# Antibody Fv mutations and predicted binding to a UPF0102 protein

The target is the Bacteroidota UPF0102 protein SAMN05216323_106718: MDARFELGKVGEAKALEFLVANHFEILETNWLHGHKELDIVARKDGLIHVVEVKTRASAYHEEPKEAVNRRKQKNIVEAADAFIVKHKLLEEVQFDIVSIVIEPVTGKMELEYIPDAFYPGL

The starting Fv, with its heavy (H:) and light (L:) chains each numbered sequentially, is: VH: QVQLVQSGAEVKKPGASVKLSCKASGYTNIFSQMHWVRQAPGQSLEWLGWISDFSERIQYSQKFQDRVTITRDTSARTSYMELSSLRSGDTAVYFCARRPHRQGSPGFAYWGKGTLVTVSS VL: DIQMTQSPDSLAVSLGERATINCKSSQSLVYTTSRNVALAWYQQKPGQPPKVLIYWGNKLYSGVPDRFSASGSGTDFTLTISSLQAADVAVYYCHQRKSTPSTFGQGTKVEIK

Predicted complex (target, then binder):
Amino acid sequence: MDARFELGKVGEAKALEFLVANHFEILETNWLHGHKELDIVARKDGLIHVVEVKTRASAYHEEPKEAVNRRKQKNIVEAADAFIVKHKLLEEVQFDIVSIVIEPVTGKMELEYIPDAFYPGL
Amino acid sequence: QVQLVQSGAEVKKPGASVKLSCKASGYTNIFSQMHWVRQAPGQSLEWLGWISDFSERIQYSQKFQDRVTITRDTSARTSYMELSSLRSGDTAVYFCARRPHRQGSPGFAYWGKGTLVTVSS
Amino acid sequence: DIQMTQSPDSLAVSLGERATINCKSSQSLVYTTSRNVALAWYQQKPGQPPKVLIYWGNKLYSGVPDRFSASGSGTDFTLTISSLQAADVAVYYCHQRKSTPSTFGQGTKVEIK
């Protein structure tokens, strides 16, 4: 419980550092709309990026299959729409994933940025 | 693999309206925009506006905002563009267009084949 | 609105020779923080929609031959065809998406001399 919560907080902080270092303008973090949450909302080069942060311990594999399930994608889309309307944003929106694997013993982190990571299916 | 299929050519008289369609087939990013662009014979391209795939957001070129209406039918994966109060200067090929996935590109990689609208008396 | 001006309006080049097309914007197309350039180049053949060649000012789109290249900064941009081929006969457009409305250059027609 506490270890997973702390990994999540560390992962989100690392993701934020990565985005700032790569010239993203951070618009919001952990934004709530009803029961739905946007992890990071950022702007870069005329796009709005809605960034989902996924953090796991490096205890190797078991979780490589899916980035974000369809129910979570729907929740993210609805929250993103609300954010866009509230802030009167006109830019095109892109949904990204920052994946962070943390080695719990050494604290070594590996970050992968996956732009345009999920698409609505047919 | 994304394909944008546009409706057929139209011949209209001045003062009429025209409504064109653009259907996306194949995989598309529903969190993107569908843009409409026109090209008069022998002339350059002119952006008309866009509609969001997932929200109620629409943006029109200020030049056309009084005469253009862009709509969508999400279940049909189709965008519509209606231009009213047609004049001879509206004779053009009308395109729908979208940006590529995964590149954040300012350019449009996917284009419909275009629909010719001819406005003549 | 950002005006896009191309030169020349038309260009005749012998096969195998270099073709150079210029595009000038009325305002900078550079995003200050990232230094990315909000410019694309298109090729259009008769009866066809435009086909993207270059995005982000200088990056080749997938499947575009490497005889195409582009450069530029600020407000001045260049598309180059290093060795013109018959398949390169077309009209070429620059396109900005830094500011709404997005706007296109008037086009440059490239022909074989």

Every structure and binding effect described here is computed, not measured.

1. Does the variant with H:p.His101Gln and L:p.Asn36Gly gain or lose affinity compared with the starting design, our first reference? It loses predicted affinity, so the reference stays. Originally, H:His101 in CDR-H3 rests against target Tyr119, and L:Asn36 in CDR-L1 hydrogen-bonds to target Asp45. Glycine cannot make that side-chain bond, but the variant has no reliable pose, and either mutation could be responsible.

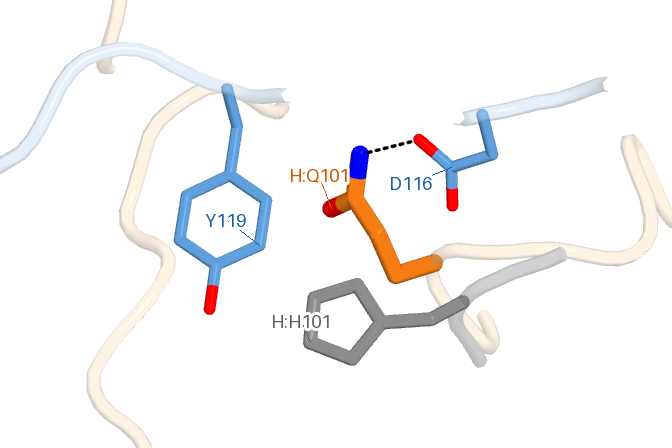
H:p.His101Gln is shown with the old side chain in gray, the new one in orange, and target Asp116 and Tyr119 in blue. Only one of the repeated predictions is pictured each time, with dashes for its possible hydrogen bonds; the description keeps to bonds found in a majority of the models.

2. Does H:p.Phe31Val strengthen, weaken or preserve binding? It strengthens binding, by this prediction, and the variant becomes the reference. In CDR-H1, phenylalanine lies against target Val77, Phe95 and Pro120, whereas valine only grazes Pro120. Some contacts with target Tyr119 and Asp116 go, but H:Phe54 now reaches target Phe95. The smaller residue may leave that ring room to settle into the hydrophobic patch.

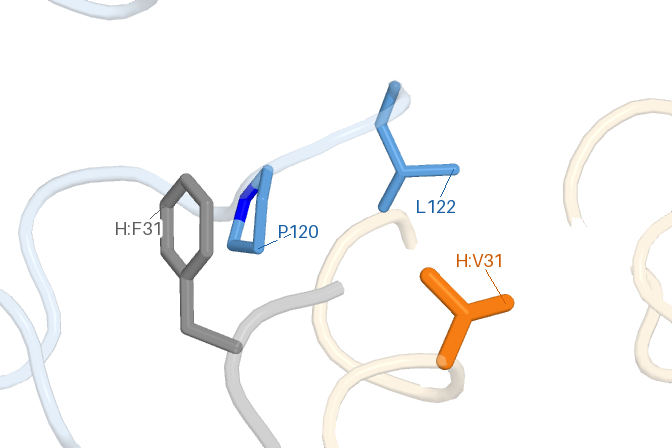
H:p.Phe31Val appears with target Pro120 and Leu122, the old binder overlaid on the new pose.

3. Should we prioritize H:p.Phe54Tyr with H:p.Arg99Lys? No, predicted binding falls sharply. In CDR-H2, tyrosine keeps phenylalanine's contacts with target Val77, Phe95 and Pro120 but loses Asp81, Ile84 and Val93. In CDR-H3, lysine keeps the salt bridge to target Glu92 but loses arginine's bridge to Asp116 and hydrogen bond to Gln94. The hydroxyl may suit the largely nonpolar patch poorly, or lysine may fail to replace arginine's branched group of donors.

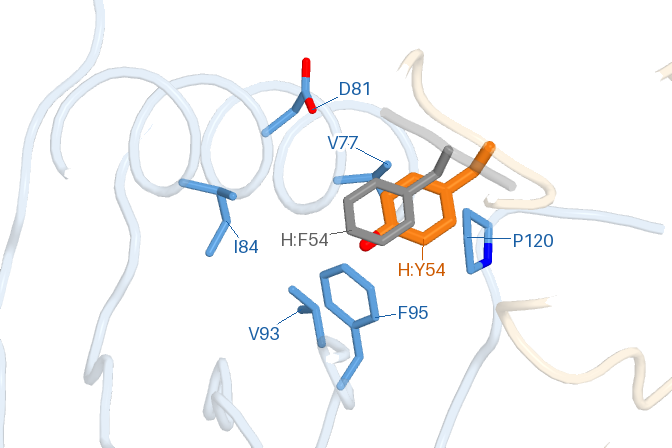
H:p.Phe54Tyr is shown with target Val77, Asp81, Ile84, Val93, Phe95 and Pro120.

4. After H:p.Trp50Phe, does the binder attach better? No, it is predicted to attach less well. Either ring at this CDR-H2 position only brushes target Leu90, but H:Arg57 loses its hydrogen bonds to the backbone of target Leu90 and Glu91, while H:Ser32 gains one to that of target Val93. The larger tryptophan may help position H:Arg57.

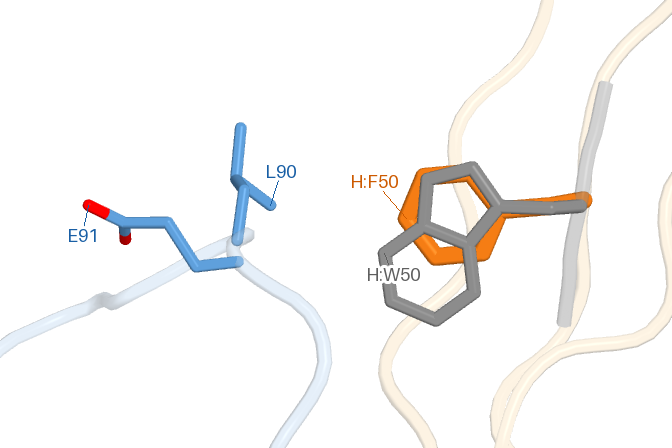
H:p.Trp50Phe appears with target Leu90 and Glu91.

5. What do H:p.Arg102Leu and L:p.Tyr31Asn do to the interaction? They loosen it greatly in the model. In the reference, H:Arg102 in CDR-H3 hydrogen-bonds through its backbone to target Asp116, and L:Tyr31 in CDR-L1 covers target Asp45 and Gly46. Losing that aromatic cover is a plausible cost, though there is no dependable pose to confirm it.

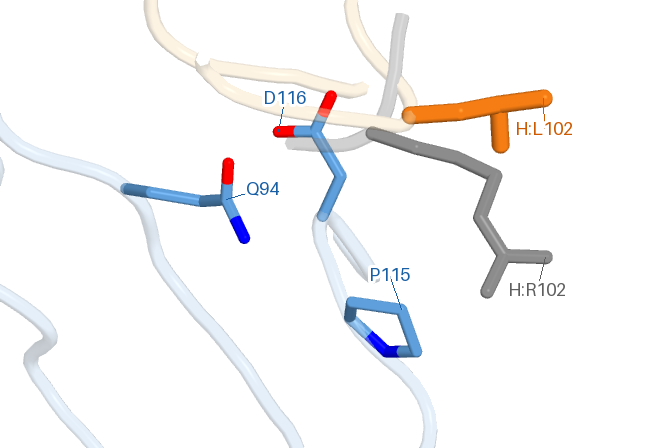
H:p.Arg102Leu is overlaid on the earlier design's pose, with target Gln94, Pro115 and Asp116.

6. Would swapping the reference for the variant with H:p.Val31Ile and L:p.Ser34Tyr improve our hit? No, it is a large predicted setback. H:Val31 only skims target Pro120, while L:Ser34 in CDR-L1 hydrogen-bonds to target Asp45. Tyrosine may be too bulky to keep that bond, but the variant cannot be placed with confidence, and the isoleucine may also contribute.

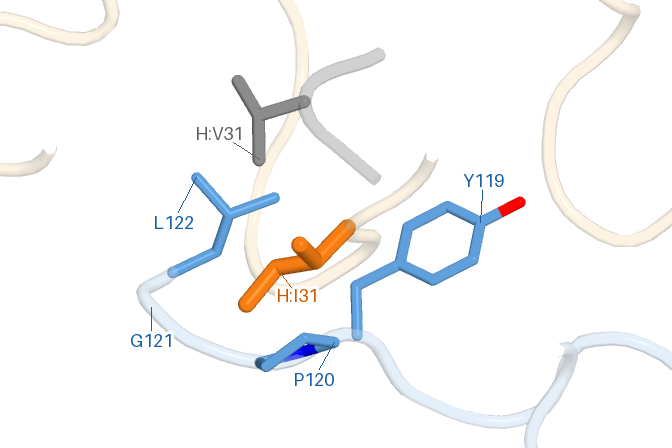
H:p.Val31Ile is overlaid on the earlier design's pose, with target Tyr119 through Leu122.

7. Does the variant with H:p.His101Ile and H:p.Pro106Leu gain or lose affinity? It gains predicted affinity and becomes the reference. H:Ile101 lies against target Tyr119, whereas the histidine contacts Asp116. Also in CDR-H3, H:Leu106 reaches target Leu47, where proline has no lasting contact. Elsewhere, H:Ile30, H:Asp53 and H:Phe54 pick up target Tyr119, Pro120 and Ala80, respectively. Burying more nonpolar surface probably helps, though the credit belongs to the pair.

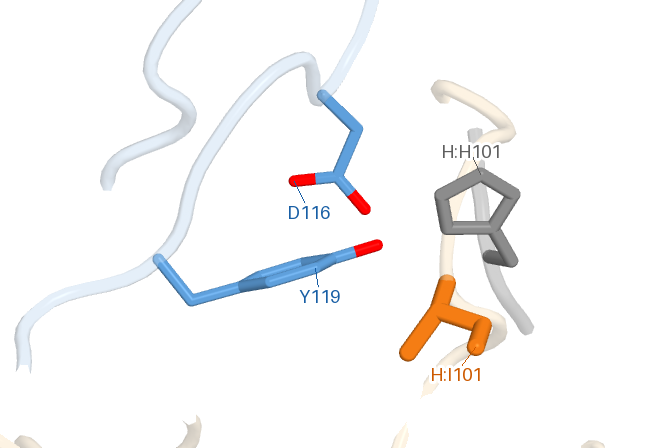
H:p.His101Ile is shown with target Asp116 and Tyr119.

8. Do H:p.Asn29Phe and H:p.Ser52Phe strengthen, weaken or preserve binding? They weaken it, by this prediction. CDR-H1 position 29 has no stable target contact before or after, while H:Phe52 in CDR-H2 adds one with target Leu90. H:Arg99 gains a salt bridge to target Asp116, but H:Ile30, H:Asp53 and H:Phe54 lose target Tyr119, Pro120 and Val93, respectively. The added bulk may disturb neighboring packing.

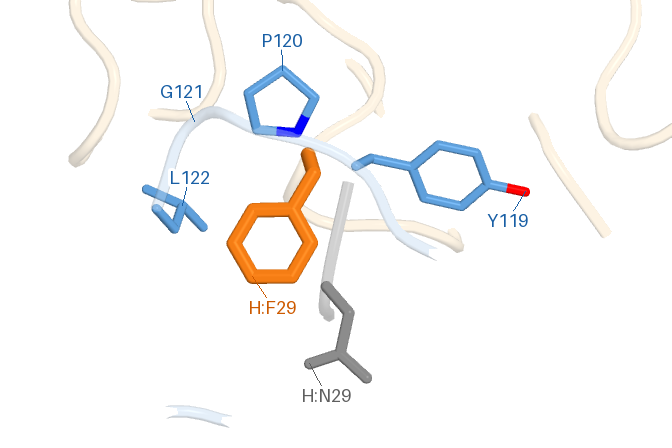
H:p.Asn29Phe appears with target Tyr119 through Leu122, the old binder overlaid on the new pose.

9. Should we prioritize H:p.Gln33Tyr with L:p.Thr33Asp? No, predicted binding falls steeply. In CDR-H1, tyrosine keeps glutamine's contact with target Glu92 and its hydrogen bond to the Val93 backbone. In CDR-L1, threonine sits against target His23, which aspartate hardly reaches. The pose shifts, shedding other contacts with target Tyr119, Glu92 and Pro120. Either the larger ring or a negative charge on the loop facing target Asp45 could be responsible.

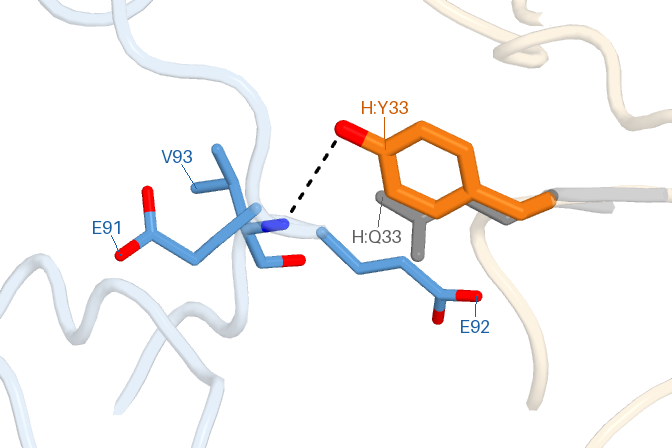
H:p.Gln33Tyr is shown with target Glu91, Glu92 and Val93.

10. After H:p.Phe54Leu and L:p.Arg97Lys, does the binder attach better? No, it is expected to attach less well. Lysine in CDR-L3 preserves the salt bridge to target Glu92. Leucine keeps target Asp81, Val93 and Phe95 but loses Val77, Ala80, Ile84 and Pro120. H:Arg99 also leaves target Leu47, while the H:Ser55 backbone gains a hydrogen bond to target Asp81. An underfilled hydrophobic patch is the likelier cause, although neither mutation is tested alone.

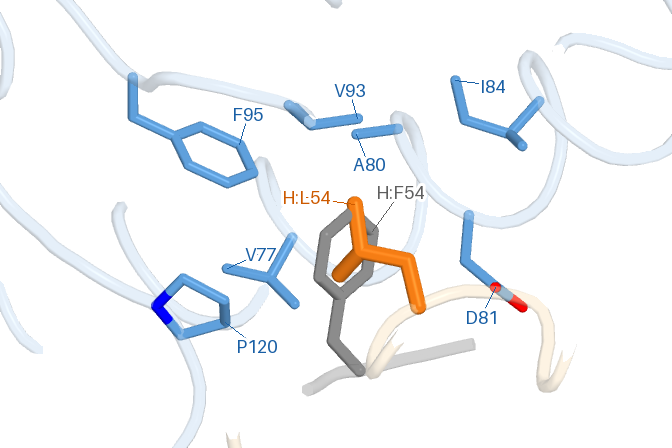
H:p.Phe54Leu appears with target Val77, Ala80, Asp81, Ile84, Val93, Phe95 and Pro120.

11. What does H:p.Val31Asp do to the interaction? It loosens the modelled interaction. Valine has no persistent target contact in this reference, and aspartate just brushes target Val93 and Phe95. H:Arg99 gains packing against target Glu92 as H:Trp50 loses it, H:Gln33 loses its bond to the target Val93 backbone, and H:Asp53 leaves target Pro120. A charge is probably costly beside this nonpolar surface.

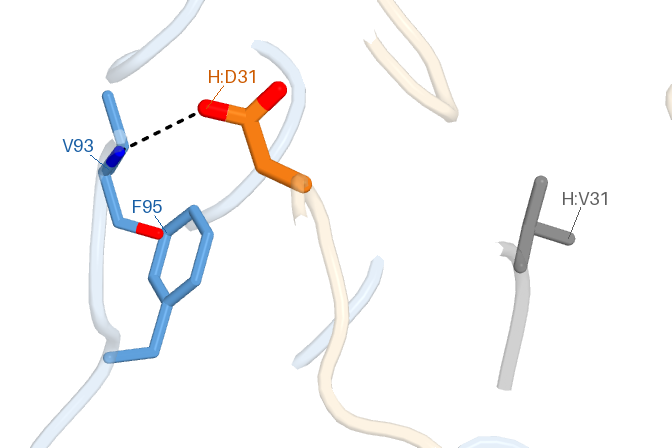
H:p.Val31Asp appears with target Val93 and Phe95, the old binder overlaid on the new pose.

12. Would swapping the reference for the H:p.Arg102Gly variant improve our hit? No, it is predicted to be a lateral change, and arginine stays. Glycine keeps the hydrogen bond from its own backbone to target Asp116 but loses arginine's bond to that residue's backbone. H:Arg99 and H:Ile101 gain contacts with target Asp116, while H:Asp53 loses target Pro120. The side chain seems dispensable, perhaps because its neighbors compensate.

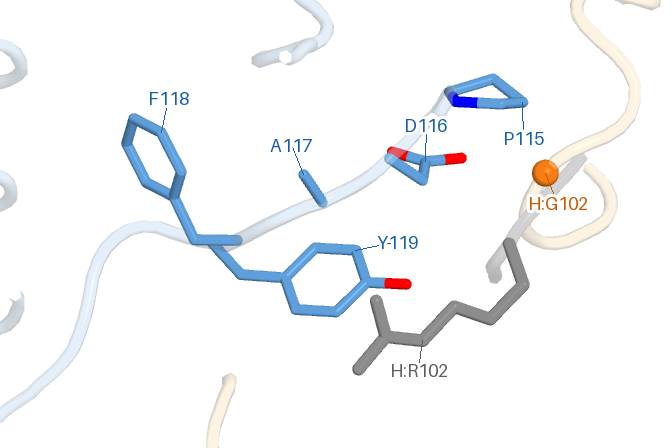
H:p.Arg102Gly is shown with target Pro115 through Tyr119.

13. Does the variant with H:p.Arg102Asp and L:p.Arg97Asn gain or lose affinity? It loses a great deal of predicted affinity. In the reference, H:Arg102 hydrogen-bonds to target Asp116 and L:Arg97 forms a salt bridge with target Glu92. Aspartate may repel the former, and neutral asparagine cannot balance the charge of the latter, but no trustworthy pose is available to check either idea.

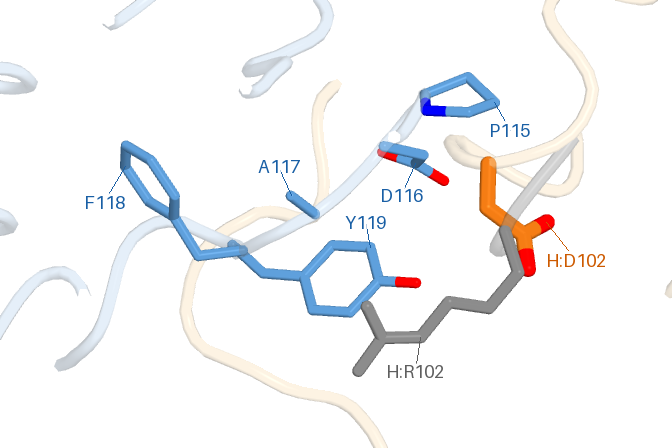
H:p.Arg102Asp is overlaid on the earlier design's pose, with target Pro115 through Tyr119.

14. Does H:p.Ser32Tyr strengthen, weaken or preserve binding? It preserves binding, by this prediction, and is not carried forward. This CDR-H1 serine has no consistent contact in the reference, whereas tyrosine leans on target Pro120, and H:Arg57 gains a hydrogen bond to the target Leu89 backbone. The contacts do not explain why no clear benefit follows.

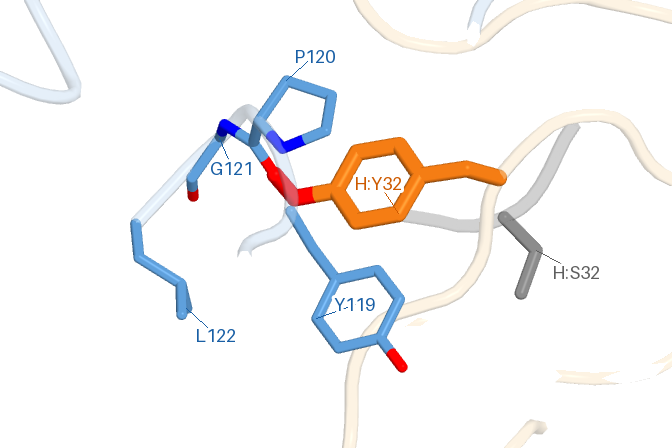
H:p.Ser32Tyr appears with target Tyr119 through Leu122.

15. Should we prioritize H:p.Gly104Ser with L:p.Val37Asn? Yes, predicted binding rises, and the variant becomes the reference. In CDR-H3, glycine only grazes target Leu47 and Gln94, whereas serine hydrogen-bonds to Gln94, against which H:Arg99 now also packs. CDR-L1 position 37 has no stable target contact in either form, and L:Asn36 loses its packing against target Asp45. The new hydrogen bond is a plausible cause, but an indirect effect of L:Asn37 cannot be excluded.

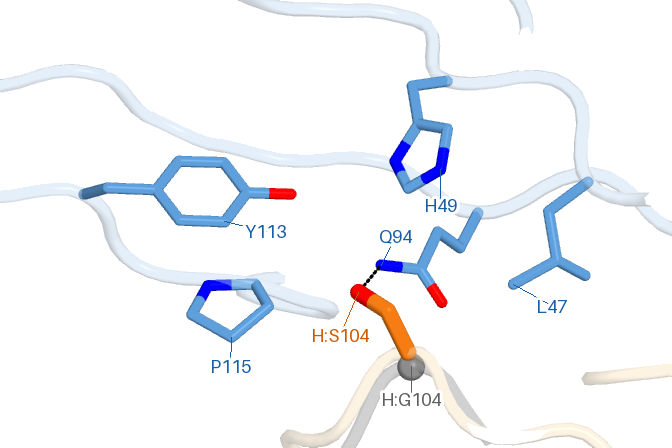
H:p.Gly104Ser is shown with target Leu47, His49, Gln94, Tyr113 and Pro115.

This last reference is the best design overall and is predicted to bind far better than the start. It carries H:p.Phe31Val, H:p.His101Ile, H:p.Gly104Ser, H:p.Pro106Leu and L:p.Val37Asn: VH: QVQLVQSGAEVKKPGASVKLSCKASGYTNIVSQMHWVRQAPGQSLEWLGWISDFSERIQYSQKFQDRVTITRDTSARTSYMELSSLRSGDTAVYFCARRPIRQSSLGFAYWGKGTLVTVSS VL: DIQMTQSPDSLAVSLGERATINCKSSQSLVYTTSRNNALAWYQQKPGQPPKVLIYWGNKLYSGVPDRFSASGSGTDFTLTISSLQAADVAVYYCHQRKSTPSTFGQGTKVEIK

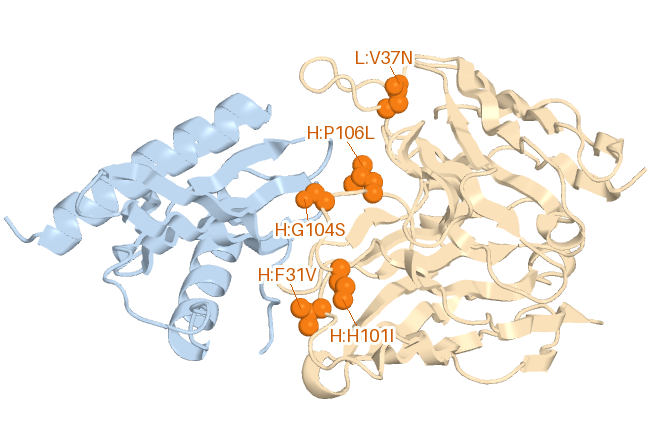
The whole final complex shows the target in pale blue and the binder in pale orange, with side chains that differ from the start as orange spheres.

For the target's hydrophobic patch around Val77, Val93, Phe95 and Pro120, the predictions favor H:Phe54, accompanied by the small, nonpolar H:Val31. They also favor the aliphatic pair H:Ile101 and H:Leu106 against target Tyr119 and Leu47.

For the polar surface, they favor positive charges from H:Arg99 and L:Arg97 at target Glu92, and hydrogen bonds from H:Arg99 and H:Ser104 to target Gln94. H:Arg57 bonds to the backbone of target Leu89 through Glu91, possibly supported by H:Trp50. Target Asp45 is met by aromatic L:Tyr31 and L:Trp56 and by small, polar L:Ser34 and L:Asn36. At H:Arg102, the backbone bond to target Asp116 appears sufficient.

The predictions disfavor phenylalanine or aspartate in place of H:Val31, and phenylalanine in place of H:Trp50. Paired mutations suggest, less certainly, avoiding replacements for H:Phe54 or H:Arg99, disruption of the contacts around target Asp45, negative charges near the target's acidic loops, and bulky rings that displace existing packing.